Fitting a minibinder to a bacterial transcriptional regulator

How does a small protein hold on to a surface made mostly of charged and polar side chains? That was the problem posed by this site on a putative bacterial transcriptional regulator, where lysines and arginines lay among acids, amides and a few aromatic rings. Such groups are comfortable in water, and a partner that covers them has to make up for the water they lose. The structures and binding effects described here were all computed, and none was measured.

The target had this sequence: MLPVKRQNLGELEMAVLEHLWTSASGDAKGVHKSIGTQRGISLNTIQSTLERLFRKQLLKREKISHSYVYSPSVQRGELMTQLIDDVVKTLSGGKTDYLLSAFIDYAAREDESSLDRLEQLIAQRRADEPSDKNE

The starting binder, 77 residues long, had this one: DELEDAQQKLFTYQMDEVEKEAEKRGVNYRNEKELTPKDILIVAEVMLELYNKLSPEQRELFKDAHYDFLYDLLYNQ

Predicted structure:
Amino acid sequence: MLPVKRQNLGELEMAVLEHLWTSASGDAKGVHKSIGTQRGISLNTIQSTLERLFRKQLLKREKISHSYVYSPSVQRGELMTQLIDDVVKTLSGGKTDYLLSAFIDYAAREDESSLDRLEQLIAQRRADEPSDKNE
Amino acid sequence: DELEDAQQKLFTYQMDEVEKEAEKRGVNYRNEKELTPKDILIVAEVMLELYNKLSPEQRELFKDAHYDFLYDLLYNQ
Repeated sequence: MLPVKRQNLGELEMAVLEHLWTSASGDAKGVHKSIGTQRGISLNTIQSTLERLFRKQLLKREKISHSYVYSPSVQRGELMTQLIDDVVKTLSGGKTDYLLSAFIDYAAREDESSLDRLEQLIAQRRADEPSDKNE
Repeated sequence: DELEDAQQKLFTYQMDEVEKEAEKRGVNYRNEKELTPKDILIVAEVMLELYNKLSPEQRELFKDAHYDFLYDLLYNQ
């Protein structure tokens, strides 16, 4: 059985993205100092992770003074939408109703304010959405 | 520190050269789609060729990044 992904690569990739969404940009030394040192992760591993995110088009980069400076290509909300879309497509053999129902059940379990916030977001989205484009 | 500066500069230089050479061999390195298996092998070959051209000192400095990137290239496309 060949592994499709390394265990824990998703965790480091997300940590790097979270850092760059907060800091707007950074080079490998800055990212390493911020998240790598405390995690026991080498500069080399941070550099490889940054390159991988760049190749996945989640980051862009400029070469400045012989080093790359990385910045996000996609914002947090855009990435979340892409990930949800991927989940829906993976489970598209089933209906999206199951995903929605599971999400609503989870939110109701956490607390009532989550449901109120969800209702508010749905109402806002429906007010903004052009209804004729998805016949 | 000075070691981290050297590592960062060598990484930048090596990956810049890898991208240039892979593109010369027909790979669209920064593709909107994932690299094909053929293109992955071309990039891996370029990585190995350029690594072997480094001096012994440079290879030691870049070794961990080289193998980490090669592993990710073959595994996490």

The binder met the target with its first helix, its third helix and a loop. Each mutant was built on, and compared with, the best design so far, which I will call the template.

The first mutation was D16Y, in helix 1, where the aspartate formed a salt bridge with target K63. The result was a large predicted loss, and the mutant could not be placed reliably on the target. Tyrosine is neutral and much bulkier, so either the missing charge or crowding may have been responsible.

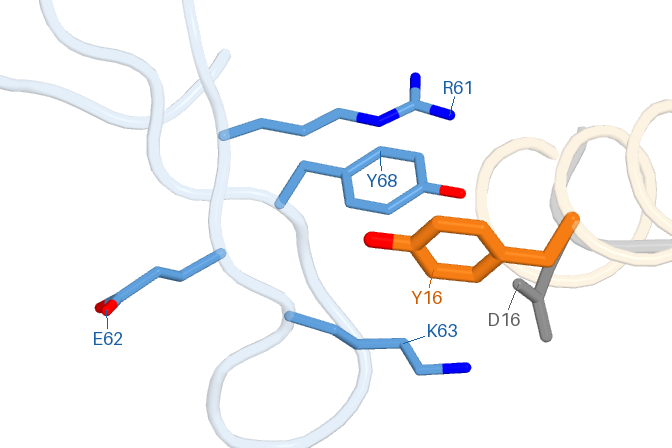
D16Y overlaid on the template's pose, with the old side chain in gray, the new one in orange and target R61, E62, K63 and Y68 in blue. Here and below, any dashes link polar atoms that lie close in one sampled model; only those that persist from model to model count as bonds in the text.

On the same helix, F11N replaced a ring that rested against target Q47 and E51. It brought a large predicted loss and left no convincing bound arrangement. Even polar side chains have carbon stems on which a ring can lie, and asparagine was probably too small and polar to cover them.

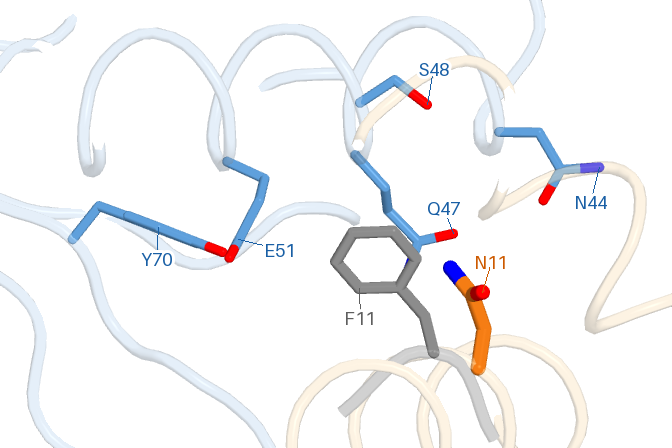
F11N overlaid on the template's pose, near target N44, Q47, S48, E51 and Y70.

D1Q changed the binder's first residue, which only grazed target K29. Here too the predicted loss was large, and the binder's position became uncertain. A negative charge was gone, but so faint a contact did not explain the result.

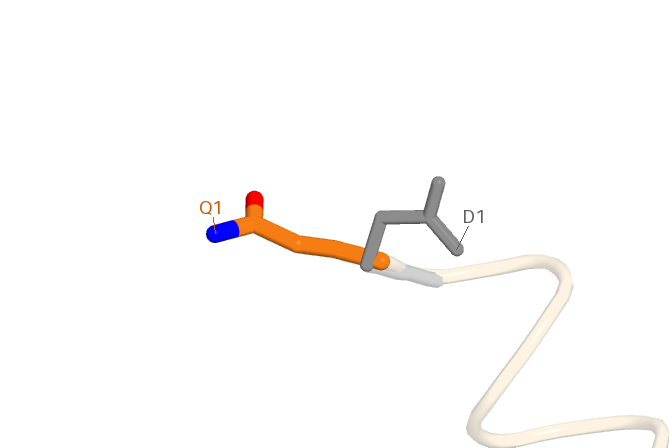
D1Q, with no target residue near enough to be drawn.

In the loop, N31H altered a residue whose backbone hydrogen-bonded to target Q57. Predicted binding was essentially unchanged, and the template stayed. The histidine made no lasting contact, while binder T12, M15 and D16 each picked up an interaction with target Y68. Those changes may have offset one another.

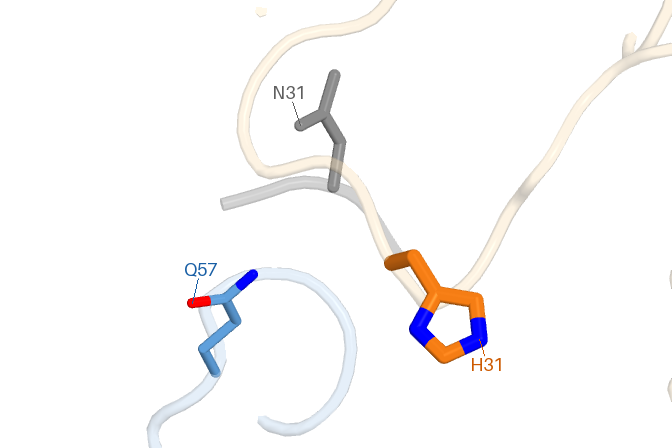
N31H beside target Q57.

F11N+E19W paired the removal of the ring on target Q47 and E51 with replacement of a helix 1 glutamate that bridged to target R61. A large predicted loss followed, with no dependable model of the complex. Since F11N had done that alone, the mutant said little about the tryptophan.

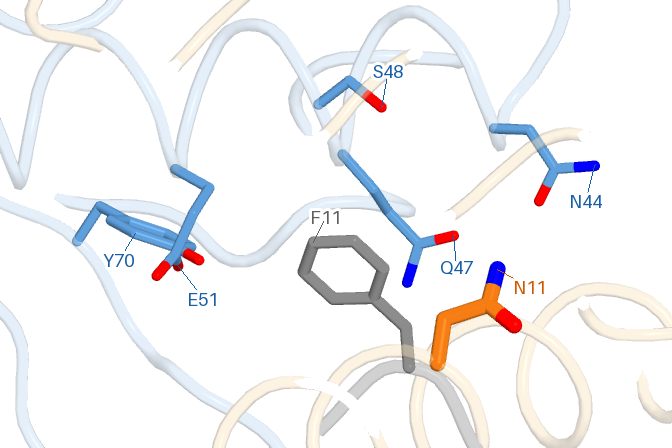
F11N from the double mutant, overlaid on the template's pose near target Q47, E51 and their neighbours.

L35Y+F62I changed one residue in the loop and one in helix 3, neither in regular contact with the target. The pair gave a predicted gain and became the template. Y35 now brushed target R55, and I62 brushed target N44. Elsewhere, binder D16 gained a hydrogen bond to target Y68, binder Y29 settled against target F54, and the backbone of binder R30 bonded to target Q57, while helix 1 gave up contacts with target K29, E51 and K63. The benefit may have come from a small reseating of the binder, and it could not be assigned to either mutation alone.

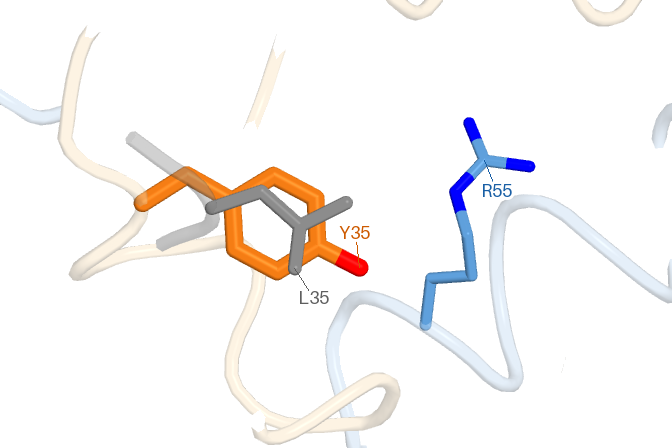
L35Y beside target R55.

On this template, R30M replaced a loop arginine that hydrogen-bonded to target S73 and to the backbone of target F54 and L59. The residue also lay against the target's F54, Q57 and K60. The mutant showed a large predicted loss and had no well-defined place on the target. Methionine offers a long chain but none of arginine's side-chain hydrogen-bond donors, which suggested that the polar tip mattered.

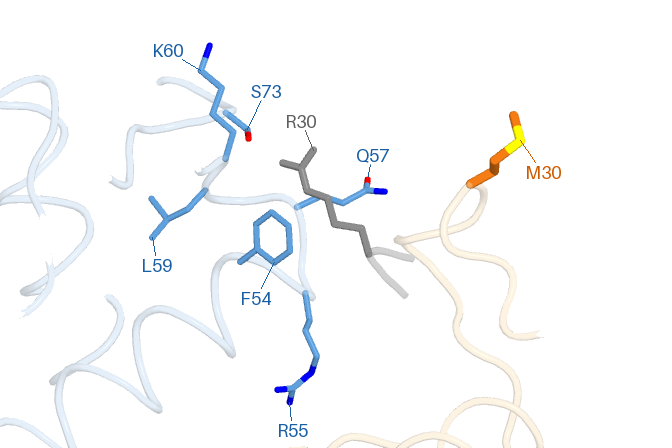
R30M overlaid on the template's pose, among target F54, R55, Q57, L59, K60 and S73.

F69L exchanged a helix 3 ring that lay against target E51 and R55. The predicted gain was large, and the mutation was carried forward with L35Y+F62I. Leucine sat against target S48 and E51. Over on helix 1, Q8, F11 and T12 recovered their respective contacts with target K29, E51 and K63, although binder D72 lost its salt bridge to target R52. A smaller hydrophobic side chain probably let both helices sit well at once.

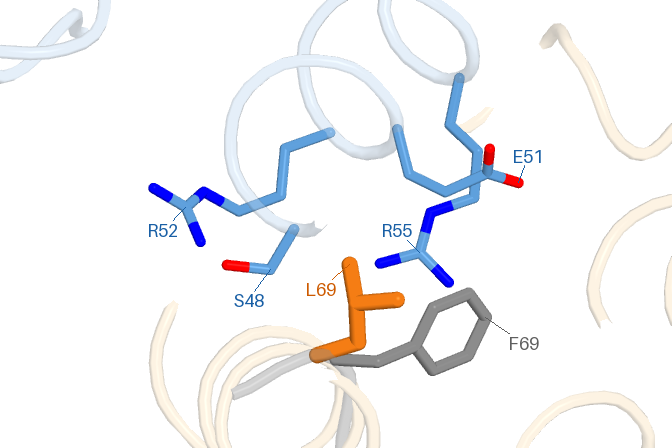
F69L among target S48, E51, R52 and R55.

D16I+E32K changed two acids. D16 paired with target K63, while E32, in the loop, formed a salt bridge with target R55 and used its backbone to bond to target R6 and R55. This was a large predicted loss, without a credible bound structure. Removing one ion pair and reversing the charge in another was a likely cause, though the two effects could not be separated.

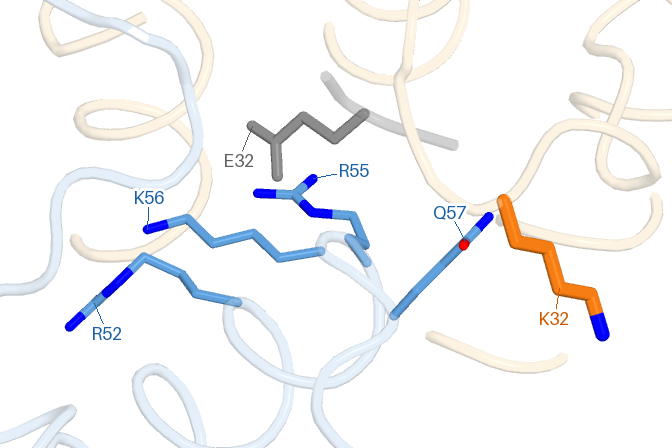
E32K overlaid on the template's pose, near target R52, R55, K56 and Q57.

In helix 3, L61K replaced a leucine that reached the target only through a backbone hydrogen bond to N44. The mutant suffered a large predicted loss, and its placement was unreliable. Lysine has the same backbone, so that contact offered no explanation. Perhaps the leucine supported the binder's own fold.

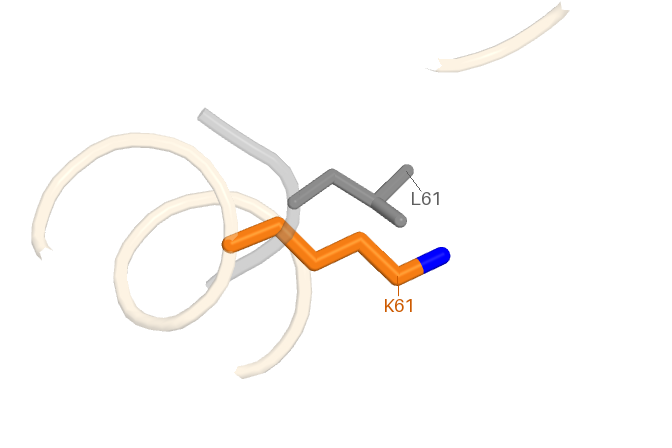
L61K overlaid on the template's pose, with no target residue near enough to be drawn.

Further along that helix, L73Y enlarged a residue that just reached target R55. The outcome was a predicted loss. Tyrosine pressed more fully against R55, but binder E19 lost contact with target F54, and binder R30 lost interactions with target F54 and Q57 while approaching the like charge of target R61. The added local contact seemed to come at the expense of the loop's fit.

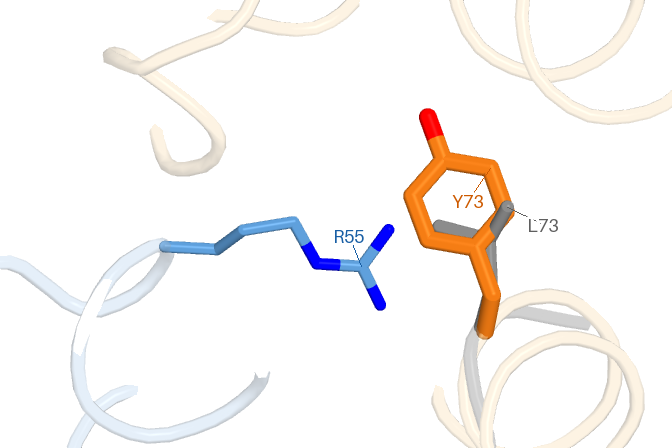
L73Y beside target R55.

N31K returned to the loop asparagine, which in this template only skimmed target R55 and Q57. It produced a predicted loss. The backbone of K31 bonded to target Q57, and binder Q8 gained a bond to the backbone of target A28, so the contacts did not account for the decline. Since the largely neutral histidine had been tolerated on an earlier template, positive charge near this basic patch was a possible cause.

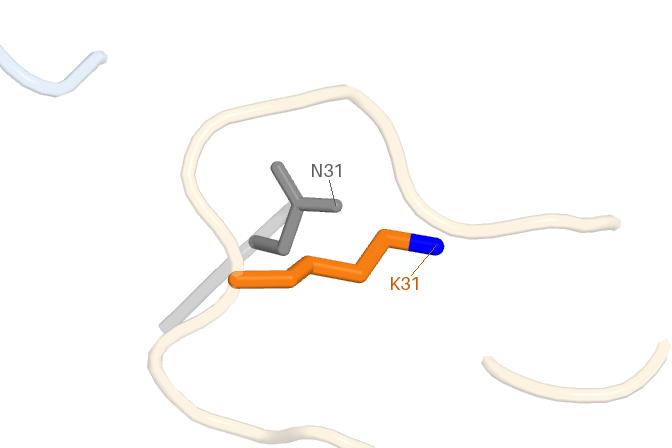
N31K with the template overlaid on the mutant's pose, and no target residue near enough to be drawn.

D68E lengthened a helix 3 acid that hydrogen-bonded to target S48 and formed a salt bridge with target R52. The prediction hardly moved, and the template kept its aspartate. Glutamate still bonded to S48 and now reached target T45, but no longer paired with R52. One polar contact apparently stood in for another.

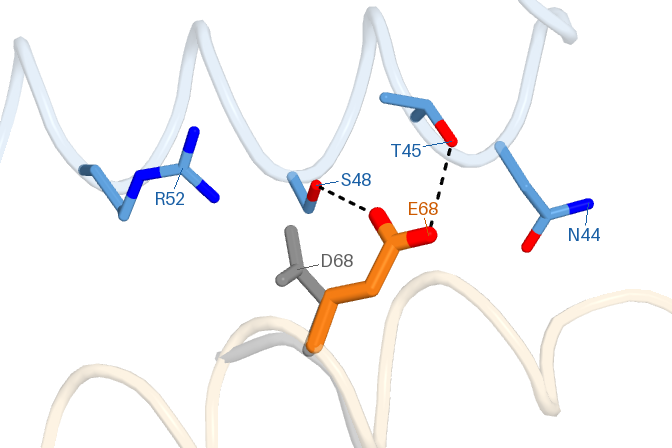
D68E among target N44, T45, S48 and R52.

E32D+I62V shortened two side chains, the glutamate paired with target R55 and the isoleucine at the fringe of target N44. There was neither a clear predicted gain nor a clear loss, and the pair was not kept. D32 retained packing and a backbone bond with R55, without the salt bridge or the bond to target R6, and V62 still brushed N44. Binder E4 gained a hydrogen bond to target H32, while binder A65 lost one to N44. That particular salt bridge thus looked dispensable, at least while the residue remained acidic.

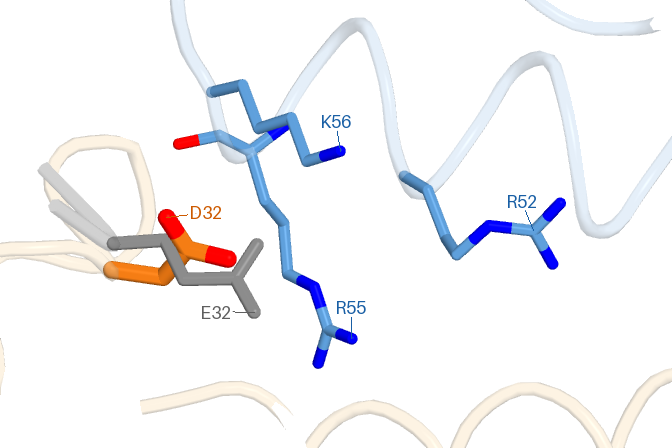
E32D near target R52, R55 and K56.

F11M+D68K changed both the ring on target Q47 and E51 and the acid that engaged target S48 and R52. Together they caused a large predicted loss, and no trustworthy complex emerged. Lysine may have been repelled by R52, and methionine may have been a poor substitute for a flat ring, but neither was tested alone.

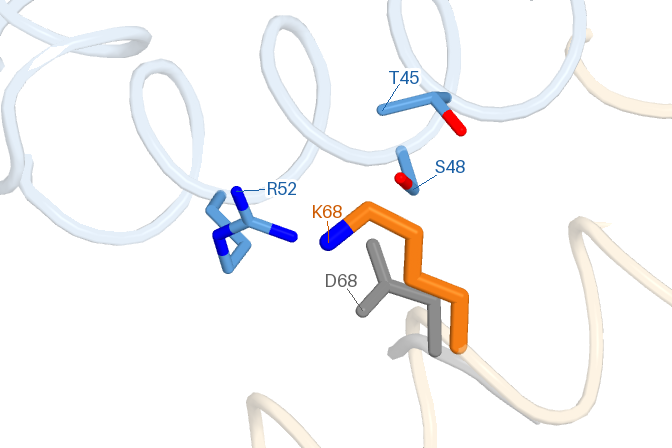
D68K overlaid on the template's pose, near target T45, S48 and R52.

M15N+D64Q altered a helix 1 methionine lying on target E51 and a helix 3 aspartate lying on target N44. The predicted loss was again large, with the binding geometry unresolved. The pair removed a hydrophobic contact and a negative charge, and either could have mattered.

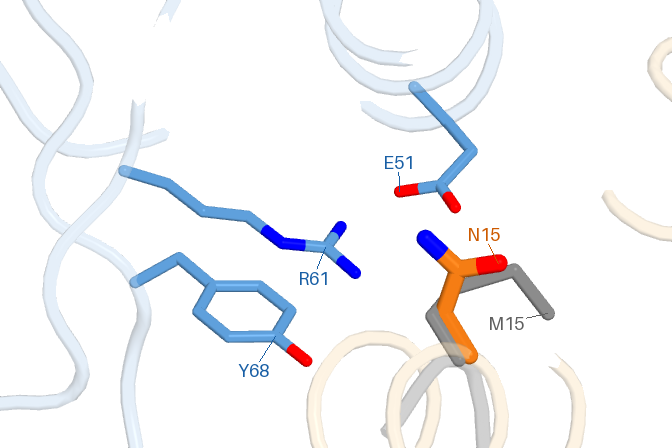
M15N overlaid on the template's pose, near target E51, R61 and Y68.

E32R reversed the charge of the loop glutamate that paired with target R55, with no accompanying mutation. That was enough for a large predicted loss, and the binder found no settled position. Aspartate had been tolerated here, whereas both mutants with a basic residue fared badly, so repulsion from target R55 and its basic neighbours was the simplest reading.

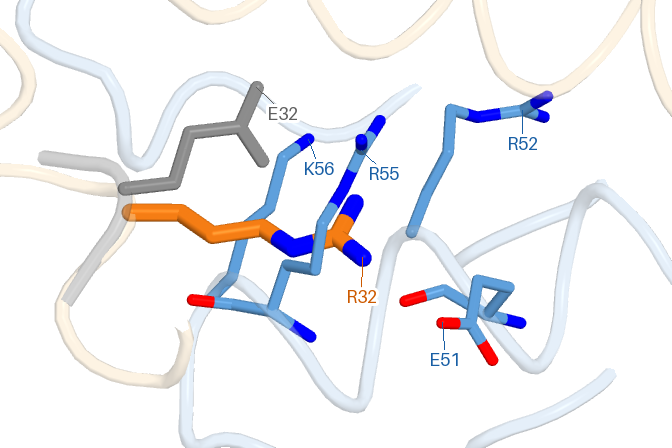
E32R overlaid on the template's pose, near target E51, R52, R55 and K56.

The best design in the series was therefore L35Y+F62I+F69L, with a large predicted gain over the start and a confidently modelled interface.

Its sequence was: DELEDAQQKLFTYQMDEVEKEAEKRGVNYRNEKEYTPKDILIVAEVMLELYNKLSPEQRELIKDAHYDLLYDLLYNQ

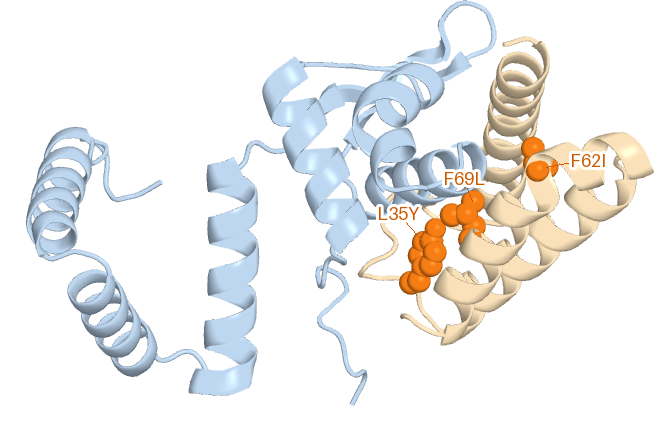
The whole final complex, with the target in pale blue, the binder in pale orange and the side chains changed by L35Y+F62I+F69L as orange spheres.

So what did this target want from a binder? On helix 1, the predictions favored an aromatic F11 against target Q47 and E51 and an acidic D16 facing target K63. The best design also kept a hydrophobic M15 on target E51 and an acidic E19 at target R61, though neither was varied alone, and its Q8 and T12 made extensive contacts that were never tested by mutation. In the loop, the predictions favored arginine at 30, donating hydrogen bonds to the target backbone, and an acid of either length at 32. On helix 3, they favored an acid at 68, leucine over phenylalanine at 69, and leucine retained at 61 and 73. Binder Y35 and I62 were favored as a pair at the margins.

The predictions argued against extra bulk at binder positions 69 and 73, a small polar residue at 11, and giving up the acid at 16 or, for unclear reasons, at 1. Most consistently, they argued against new positive charge: every mutant that introduced a lysine or arginine, at 31, 32, 61 or 68, ended in a predicted loss.